# Minibinder substitutions against a putative F-box protein from Vitis vinifera

Target sequence (possibly one domain of the protein): MDHGEGEDCNAFPYDESFYDLSESINGLICLNGPKPRFCNLSTRESVTLPPSRLSFPESCFSLGFDSCSNTYKILKASITYQPGSCVCEILTLGSKTWREVTVDSYYFPVLKYLQIICVLGSLYWDHELLDAIVAFGLVEERFRLVPPPAGVPTAQYSSLAQLDGRLVMVNYRGLISGDTIPIWVLEDDQNGIWSMKQRLCFPLFRMGFGV

Starting binder, 94 residues: DDLDILAYMKAILKRIFKIVGENEGFKKLDKKAKEKFEKFMEKFEEIMENGGDDEEVMKEFLKELIKFFDDFGEDFKDIKRIPKKIFKLMLRLR

This is the structural model for those sequences.
């Protein structure tokens, strides 16, 4: 369509006013919306991120911290118009430009509401289709797979989070049958070693999961 | 203060309502089931307004939401992450 004045807008059926929040790190977050922003929750100050080089209808953003270089990075993953294709971009805060990271779309399932969490210099998300957790090292900027906890459903009722500086997986489906929420703590990233803590009154709403 | 995190969370919730309402499996539900879902979303907005200060209310809400999505699992496969996103928003309230 030559239409008009917002040419190619017809290729984006999504509501442009859609907003999303990244997980927070040290009181900092990334806000997705028409003008993506990096924000300090304590001071309420924010800056608009430089425009990404690619504009696609579905994207997710995640904030990460690289303690080796003491820098914040933002990962943007986007679904392209080519079916089954995903592109990934990284912005180092302080830089004016996004750079593309070579990615095999194998590492990205459906992006809608994909939950990405930063722990100890890596970004993690649940690859629900592979029954695996994807890790992205912020220093080396490379992907790897981590086996999930044995016997934990990785489908719609498990969520990754950070607790006390460690990656955890919470299976909140347990609320249907009781008040106890199992929490699996990652002990060894490379070998996929997890330990389970059973929390009677899980502080779902009193602990700062990444806040 | 120019930053209003609660307004952002409400915008996210409004988008969630739209996506679920446009889902083909959801469209097949009878009127009573659709009204129940609308009441869930009204309740979550009330929880957000109160800052999530009643843990038992939040737990019961999530329990009922999970049961709702479980009853229609295959019909909701395209939006299976919505309970997970709501859970993460609830964690943010505290």
């Amino acid at each position: 369509m030559d239409h008009g004045e917002g040419e190619d807008c017809n290729a984006f059926p999504y509501d442009e006013s859609f907003y999303d929040l990244s997980e927070s790190i040290n009181g900092l977050i990334c806000l997705n919306g028409p003008k993506p922003r990096f924000c300090n929750l304590s001071t309420r100050e924010s800056v608009t991120l430089p425009p990404s080089r690619l504009s696609f209808p579905e994207s997710c953003f995640s904030l990460g911290f690289d303690s080796c270089s003491n820098t914040y990075k933002i990962l943007k993953a986007s679904i392209t118009y080519q079916p089954g294709s995903c592109v990934c971009e990284i912005l180092t805060l302080g830089s004016k430009t996004w750079r593309e990271v070579t990615v095999d779309s194998y590492y990205f399932p459906v992006l809608k509401y994909l939950q990405i969490i930063c722990v100890l210099g890596s970004l993690y998300w649940d690859h629900e289709l592979l029954d695996a957790i994807v890790a992205f090292g912020l220093v080396e900027e490379r992907f790897r797979l981590v086996p999930p906890p044995a016997g934990v459903p990785t489908a719609q009722y498990s969520s990754l989070a950070q607790l006390d500086g460690r990656l955890v997986m919470v299976n909140y489906r347990g609320l249907i049958s009781g008040d106890t929420i199992p929490i699996w703590v990652l002990e060894d990233d490379q070998n996929g070693i997890w330990s389970m803590k059973q929390r009677l009154c899980f502080p779902l709403f009193r602990m700062g999961f990444g806040v | 203060d120019d930053l209003d995190i609660l307004a952002y969370m409400k915008a996210i919730l409004k988008r969630i309502f739209k996506i679920v309402g446009e889902n083909e499996g959801f469209k097949k539900l009878d009127k009573k089931a659709k009204e129940k879902f609308e009441k869930f979303m009204e309740k979550f907005e009330e929880i957000m307004e109160n800052g999530g200060d009643d843990e038992e209310v939040m737990k019961e809400f999530l329990k009922e939401l999970i049961k709702f999505f479980d009853d229609f699992g295959e019909d909701f496969k395209d939006i299976k992450r919505i309970p997970k996103k709501i859970f993460k928003l609830m964690l943010r309230l505290r």

The site spans target strands, loops and short helices. Binder helix 1 lies along target Tyr19, Leu21 and Leu41, and helix 4 meets target Tyr157, Leu175 and Ile176. Helix 5 faces the target's aromatic Tyr113 and Tyr172 and its acidic Asp20, Glu23 and Glu128.

All structures and binding effects here come from a model, with no experiment behind them. Each round modifies the incumbent, the best design so far, and is compared with it.

## Round 1

With p.Pro83Asn/p.Arg94Gln, predicted affinity rises, and this variant becomes the incumbent. In helix 5, Pro83 rests on target Tyr157, whereas Asn83 only grazes target Tyr172. The binder's last residue moves from target Phe205 to Phe202, and the pose shifts, letting binder Asp4 hydrogen-bond to target Ser42. Removing a proline may help the helix, but the two effects cannot be separated.

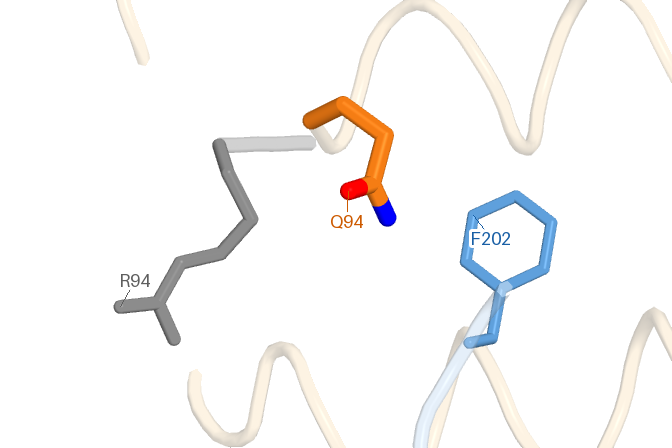
p.Arg94Gln beside target Phe202, with the old binder laid onto the new pose, the old side chain gray, the new one orange and target residues blue. Dashes in these pictures mark polar contacts in a single prediction; the text goes by what most predictions agree on, which may be fewer bonds.

## Round 2

p.Ile19Ala/p.Lys88Phe leaves predicted affinity about level, so the incumbent stays. In helix 1, the small Ala19 almost loses touch with target Tyr113. In helix 5, Phe88 trades lysine's salt bridge to target Glu23 for packing against target Glu23, Gln115 and Ile117, and the pose shifts. The new packing may offset the losses.

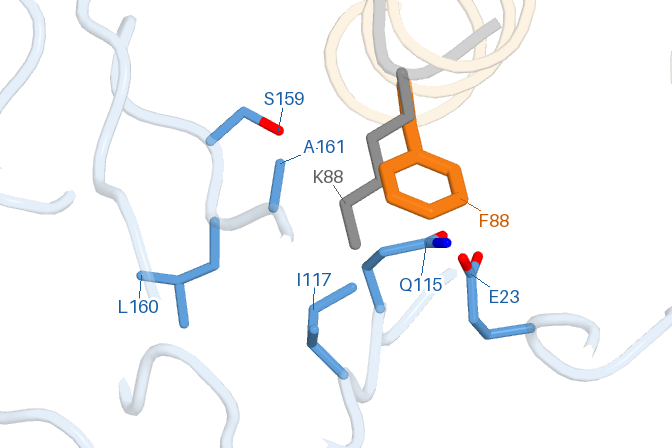
p.Lys88Phe among target Glu23, Gln115, Ile117 and Leu160.

## Round 3

p.Glu74Lys/p.Ile82Leu/p.Lys88Arg comes out ahead in the prediction and is carried forward. Binder position 74 has no lasting target contact in either form, and Leu82 sits against target Tyr113 as isoleucine does. Arg88 keeps the salt bridge to target Glu23, while adding packing on target Gln115 and a hydrogen bond to the backbone of target Leu160. Arginine's broad, donor-rich tip plausibly suits this polar spot, though its share of the gain is unknown.

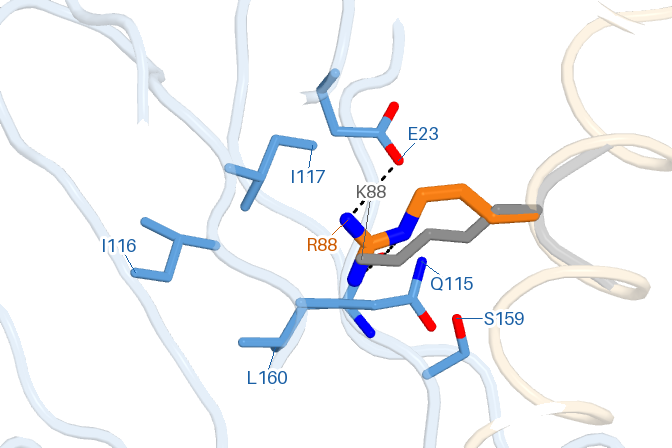
p.Lys88Arg with target Glu23, Gln115 and Leu160.

## Round 4

Predicted affinity falls sharply with p.Asp70Asn/p.Phe87Tyr, and the variant is dropped. It yields no reliable pose. In the incumbent, Asp70 in helix 4 hydrogen-bonds to target Tyr157, and Phe87 in helix 5 nestles against target Val170, Tyr172 and Leu175. Losing the charge could weaken that bond, or the added hydroxyl could fit poorly among nonpolar side chains.

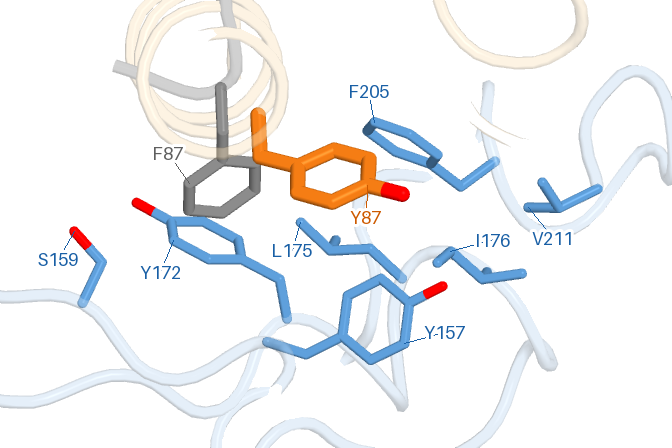
p.Phe87Tyr near target Tyr157, Tyr172, Leu175 and Phe205.

## Round 5

p.Arg15Val/p.Lys85His/p.Arg92His makes the modelled interaction much weaker and is discarded. In a shifted pose, Val15 in helix 1 keeps contact with target Phe18 but swaps target Tyr19 for Asp20 and Leu21. In helix 5, His85 gives up packing on target Gln115 and only brushes target Asp20, while His92 loses the hydrogen bond to target Ser24. Removing three long, positive side chains near an acidic surface is a likely cause.

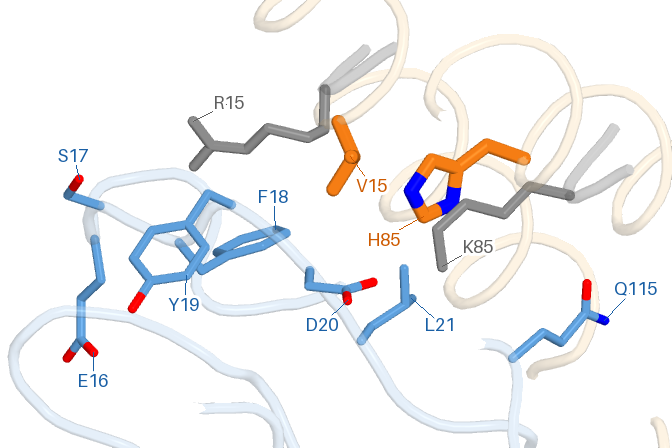
p.Arg15Val/p.Lys85His beside target Phe18, Tyr19, Asp20, Leu21 and Gln115.

## Round 6

For p.Ile19Tyr/p.Lys67Val, predicted affinity decreases, and the incumbent holds. Both positions keep their partners: binder 19 lies against target Tyr113, and binder 67, in helix 4, against target Ile176. Elsewhere, binder Lys14 loses a salt bridge to target Asp15. Valine's poor helix propensity might matter, but the contacts offer no clear explanation.

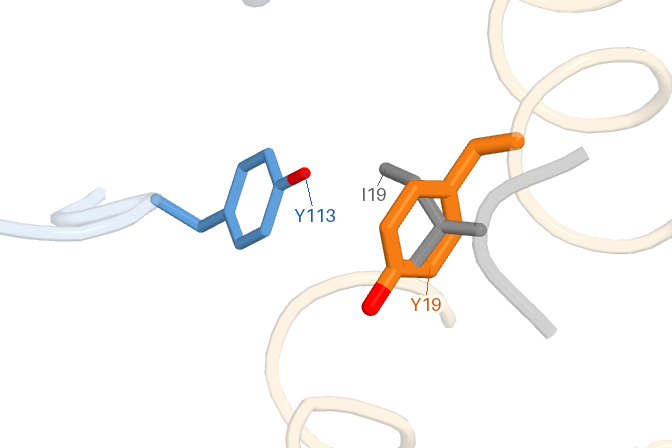
p.Ile19Tyr next to target Tyr113.

## Round 7

p.Glu60Gln/p.Ile66Leu/p.Arg88Ser finishes roughly even in the prediction and is not kept. In helix 4, Gln60 makes fuller contact with target Leu204, while Leu66 retains target Tyr172 and Ile176 but loses Leu175. The short Ser88 gives up the links to target Glu23 and Leu160 and hydrogen-bonds to target Gln115. As in round 2, the salt bridge from position 88 appears dispensable in some combinations.

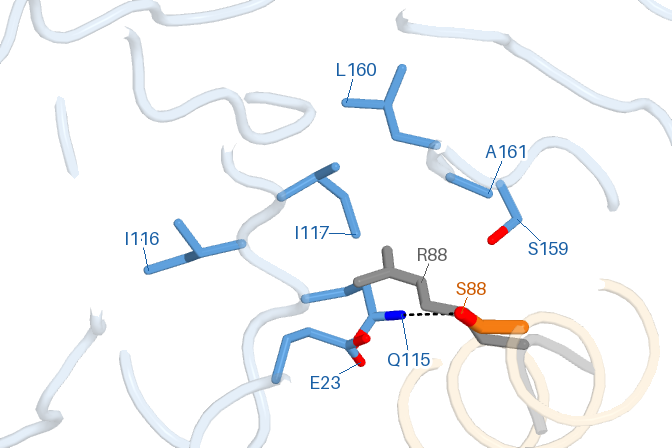
p.Arg88Ser among target Glu23, Gln115 and Leu160.

## Round 8

The modelled interaction gets weaker with p.Ala7Pro/p.Asn83Leu, so neither substitution is retained. Pro7 skims target Arg44, where alanine has no stable contact, and Leu83 loses asparagine's faint touch on target Tyr172. The pose shifts, breaking hydrogen bonds from binder Asp4 to target Ser42 and from binder Tyr8 to the backbone of target Ser22. Proline lacks a backbone NH and may distort helix 1, which carries both residues.

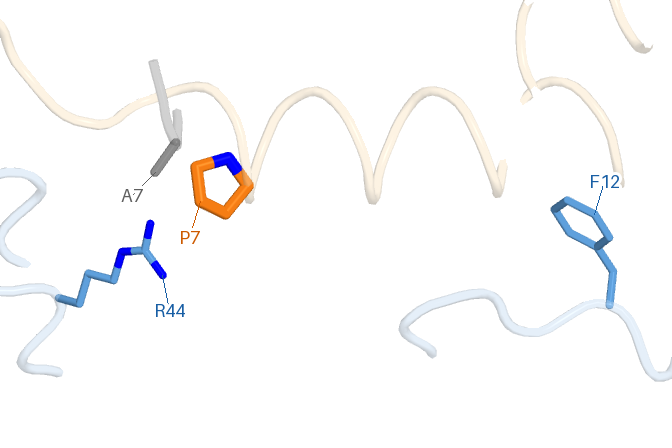
p.Ala7Pro near target Phe12 and Arg44.

## Round 9

p.Ile19Leu/p.Arg88Tyr comes out behind in the prediction and is set aside. Leu19 preserves the contact with target Tyr113. Tyr88 packs against target Gln115, Ile117 and Ala161 and hydrogen-bonds to target Glu23, but loses the salt bridge and the bond to the target's Leu160 backbone. Since phenylalanine and serine also lack the charge and appear in level variants, charge alone does not explain the decline.

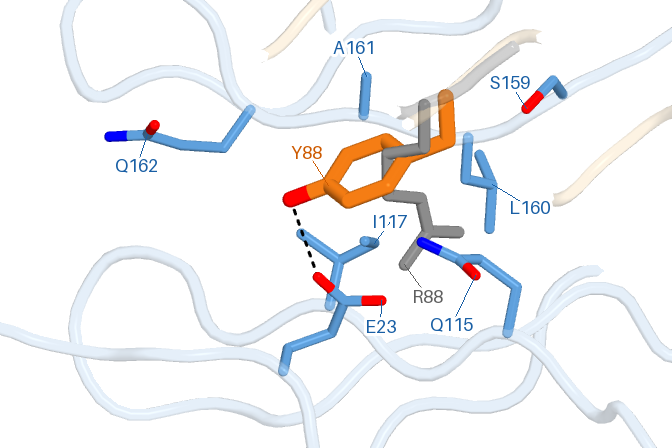
p.Arg88Tyr with target Glu23, Gln115, Ile117 and Ala161.

## Round 10

With p.Ala7Glu/p.Ile66Leu, predicted affinity falls, leaving the incumbent in place. Like alanine, Glu7 finds no lasting partner. Leu66 keeps target Ile176 but loses Tyr172 and Leu175, and the shifted pose breaks the same helix 1 hydrogen bonds as in round 8. Leu66 also appears in the level variant of round 7, so suspicion leans toward Glu7 or the pairing.

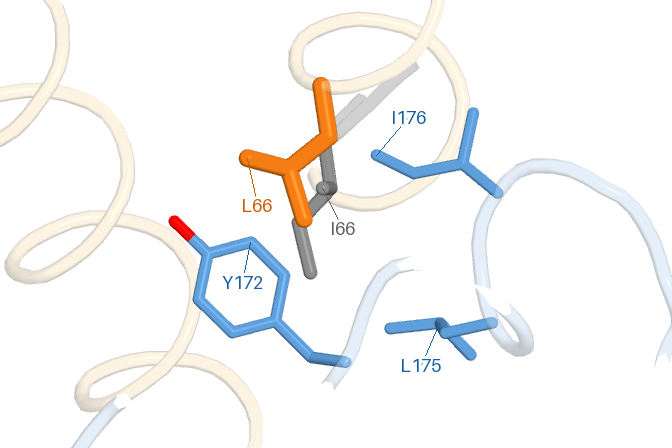
p.Ile66Leu beside target Tyr172, Leu175 and Ile176.

## Round 11

p.Arg81Lys/p.Leu82Asp/p.Arg88Val brings a large decrease in predicted affinity and is rejected. The model cannot place it with confidence. In the incumbent's helix 5, Arg81 forms a salt bridge with target Glu128 and joins Leu82 against target Tyr113, while Arg88 reaches target Glu23. Aspartate probably suits that aromatic contact poorly, and valine cannot replace arginine's polar bonds, but no single cause is isolated.

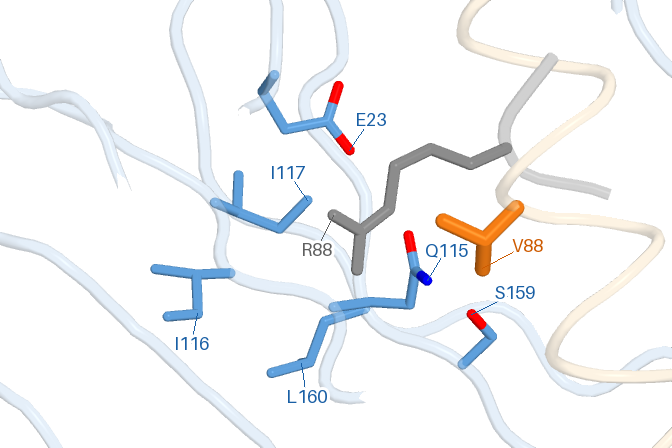
p.Arg88Val near target Glu23, Gln115 and Leu160.

## Round 12

p.Ala7Asp/p.Lys85Met lands far behind in the prediction and goes no further. No dependable pose emerges. The incumbent's Lys85 lies against target Gln115, and its Ala7 has no persistent contact. Methionine removes a positive charge near target Asp20, while aspartate adds a negative one and is a poor helix former. Either change could contribute.

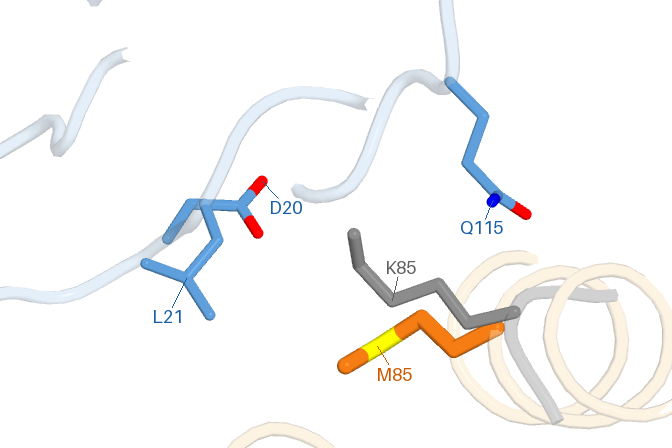
p.Lys85Met near target Asp20, Leu21 and Gln115, with the variant laid onto the earlier design's pose.

## Round 13

Predicted affinity increases with p.Ala7Arg/p.Lys85Arg, which becomes the new incumbent. Arg7 reaches where alanine does not, hydrogen-bonding to the backbones of target Leu41 and Ser42, despite the like charge of nearby target Arg44. Arg85 keeps the contact with target Gln115, adds packing on target Tyr113 and forms a salt bridge with target Asp20. Length and hydrogen-bond donors plausibly help at both positions, though neither substitution is tried alone.

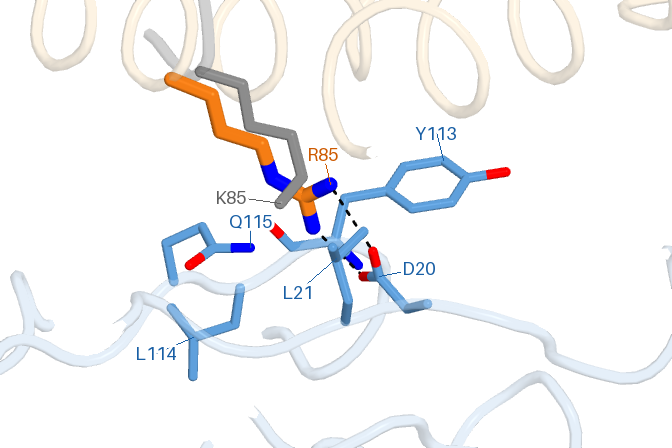
p.Lys85Arg with target Asp20, Tyr113 and Gln115.

## Round 14

p.Asp4Phe/p.Lys80Asn leaves the modelled interaction essentially unchanged and is not adopted. In helix 1, Phe4 exchanges aspartate's hydrogen bonds to target Ser42 for packing on target Ser24 and Leu41, staying against target Gly27. Position 80, in helix 5, touches the target only lightly in either form. Packing may be compensating for the lost polar bonds.

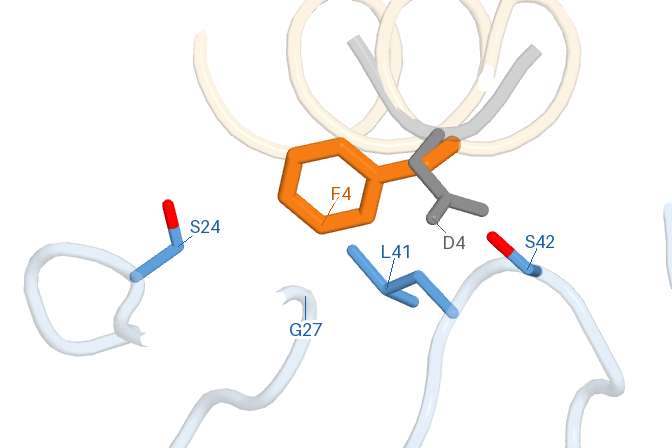
p.Asp4Phe among target Ser24, Gly27, Leu41 and Ser42.

## Round 15

With p.Asp4Phe/p.Phe44Leu/p.Ile66Phe, predicted affinity falls steeply, and the incumbent stands. The variant has no trustworthy pose. Phe4 is tolerated in round 14, which points toward the other substitutions. Binder Phe44, in helix 3, makes no sustained target contact and may support the fold. At binder position 66, where isoleucine rests on target Ile176, an aromatic ring may be too bulky.

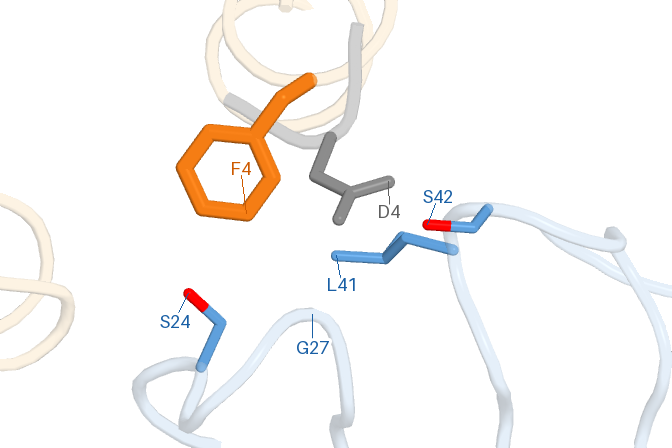
p.Asp4Phe near target Ser24, Gly27, Leu41 and Ser42, with the variant laid onto the earlier design's pose.

## The final design

The best design is that of round 13, carrying p.Ala7Arg/p.Glu74Lys/p.Ile82Leu/p.Pro83Asn/p.Lys85Arg/p.Lys88Arg/p.Arg94Gln. Its predicted affinity is far above that of the start, and its interface is modelled with confidence.

Final sequence: DDLDILRYMKAILKRIFKIVGENEGFKKLDKKAKEKFEKFMEKFEEIMENGGDDEEVMKEFLKELIKFFDDFGKDFKDIKRLNKRIFRLMLRLQ

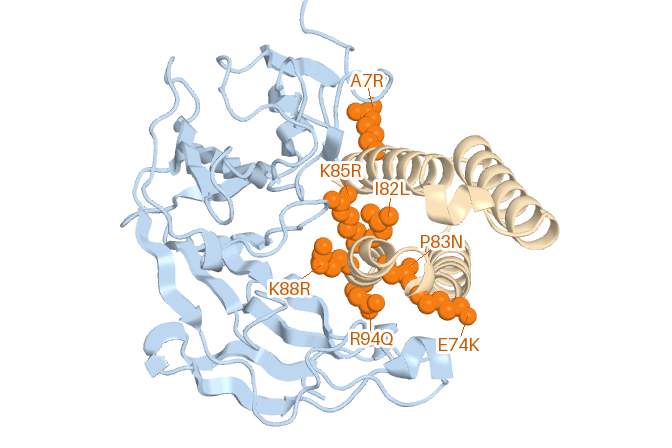
The whole final complex, with the target pale blue, the binder pale orange and side chains that differ from the start as orange spheres.

## What the target wants

The predictions favor long, positive side chains on helix 5: binder Arg81, Arg85 and Arg88 pair with target Glu128, Asp20 and Glu23, respectively. Position 88 is somewhat forgiving, whereas both variants that remove the charge at 85 fare much worse.

On helix 1, they favor Arg7 donating hydrogen bonds to the target backbone, beside binder Tyr8 lying on target Leu21, Ile29 and Leu41. Position 4 accommodates aspartate or phenylalanine.

The modelled nonpolar contacts come from aliphatic residues at binder positions 19 and 82 against target Tyr113, Ile66 against target Ile176, and Phe87 against target Val170, Tyr172 and Leu175. Nearby, binder Asp70 supplies a hydrogen bond to target Tyr157.

The predictions disfavor designs with proline or an acid at binder position 7, aspartate at 82, phenylalanine at 66, or Asn70 together with Tyr87. Because every round combines substitutions, these preferences remain inferences.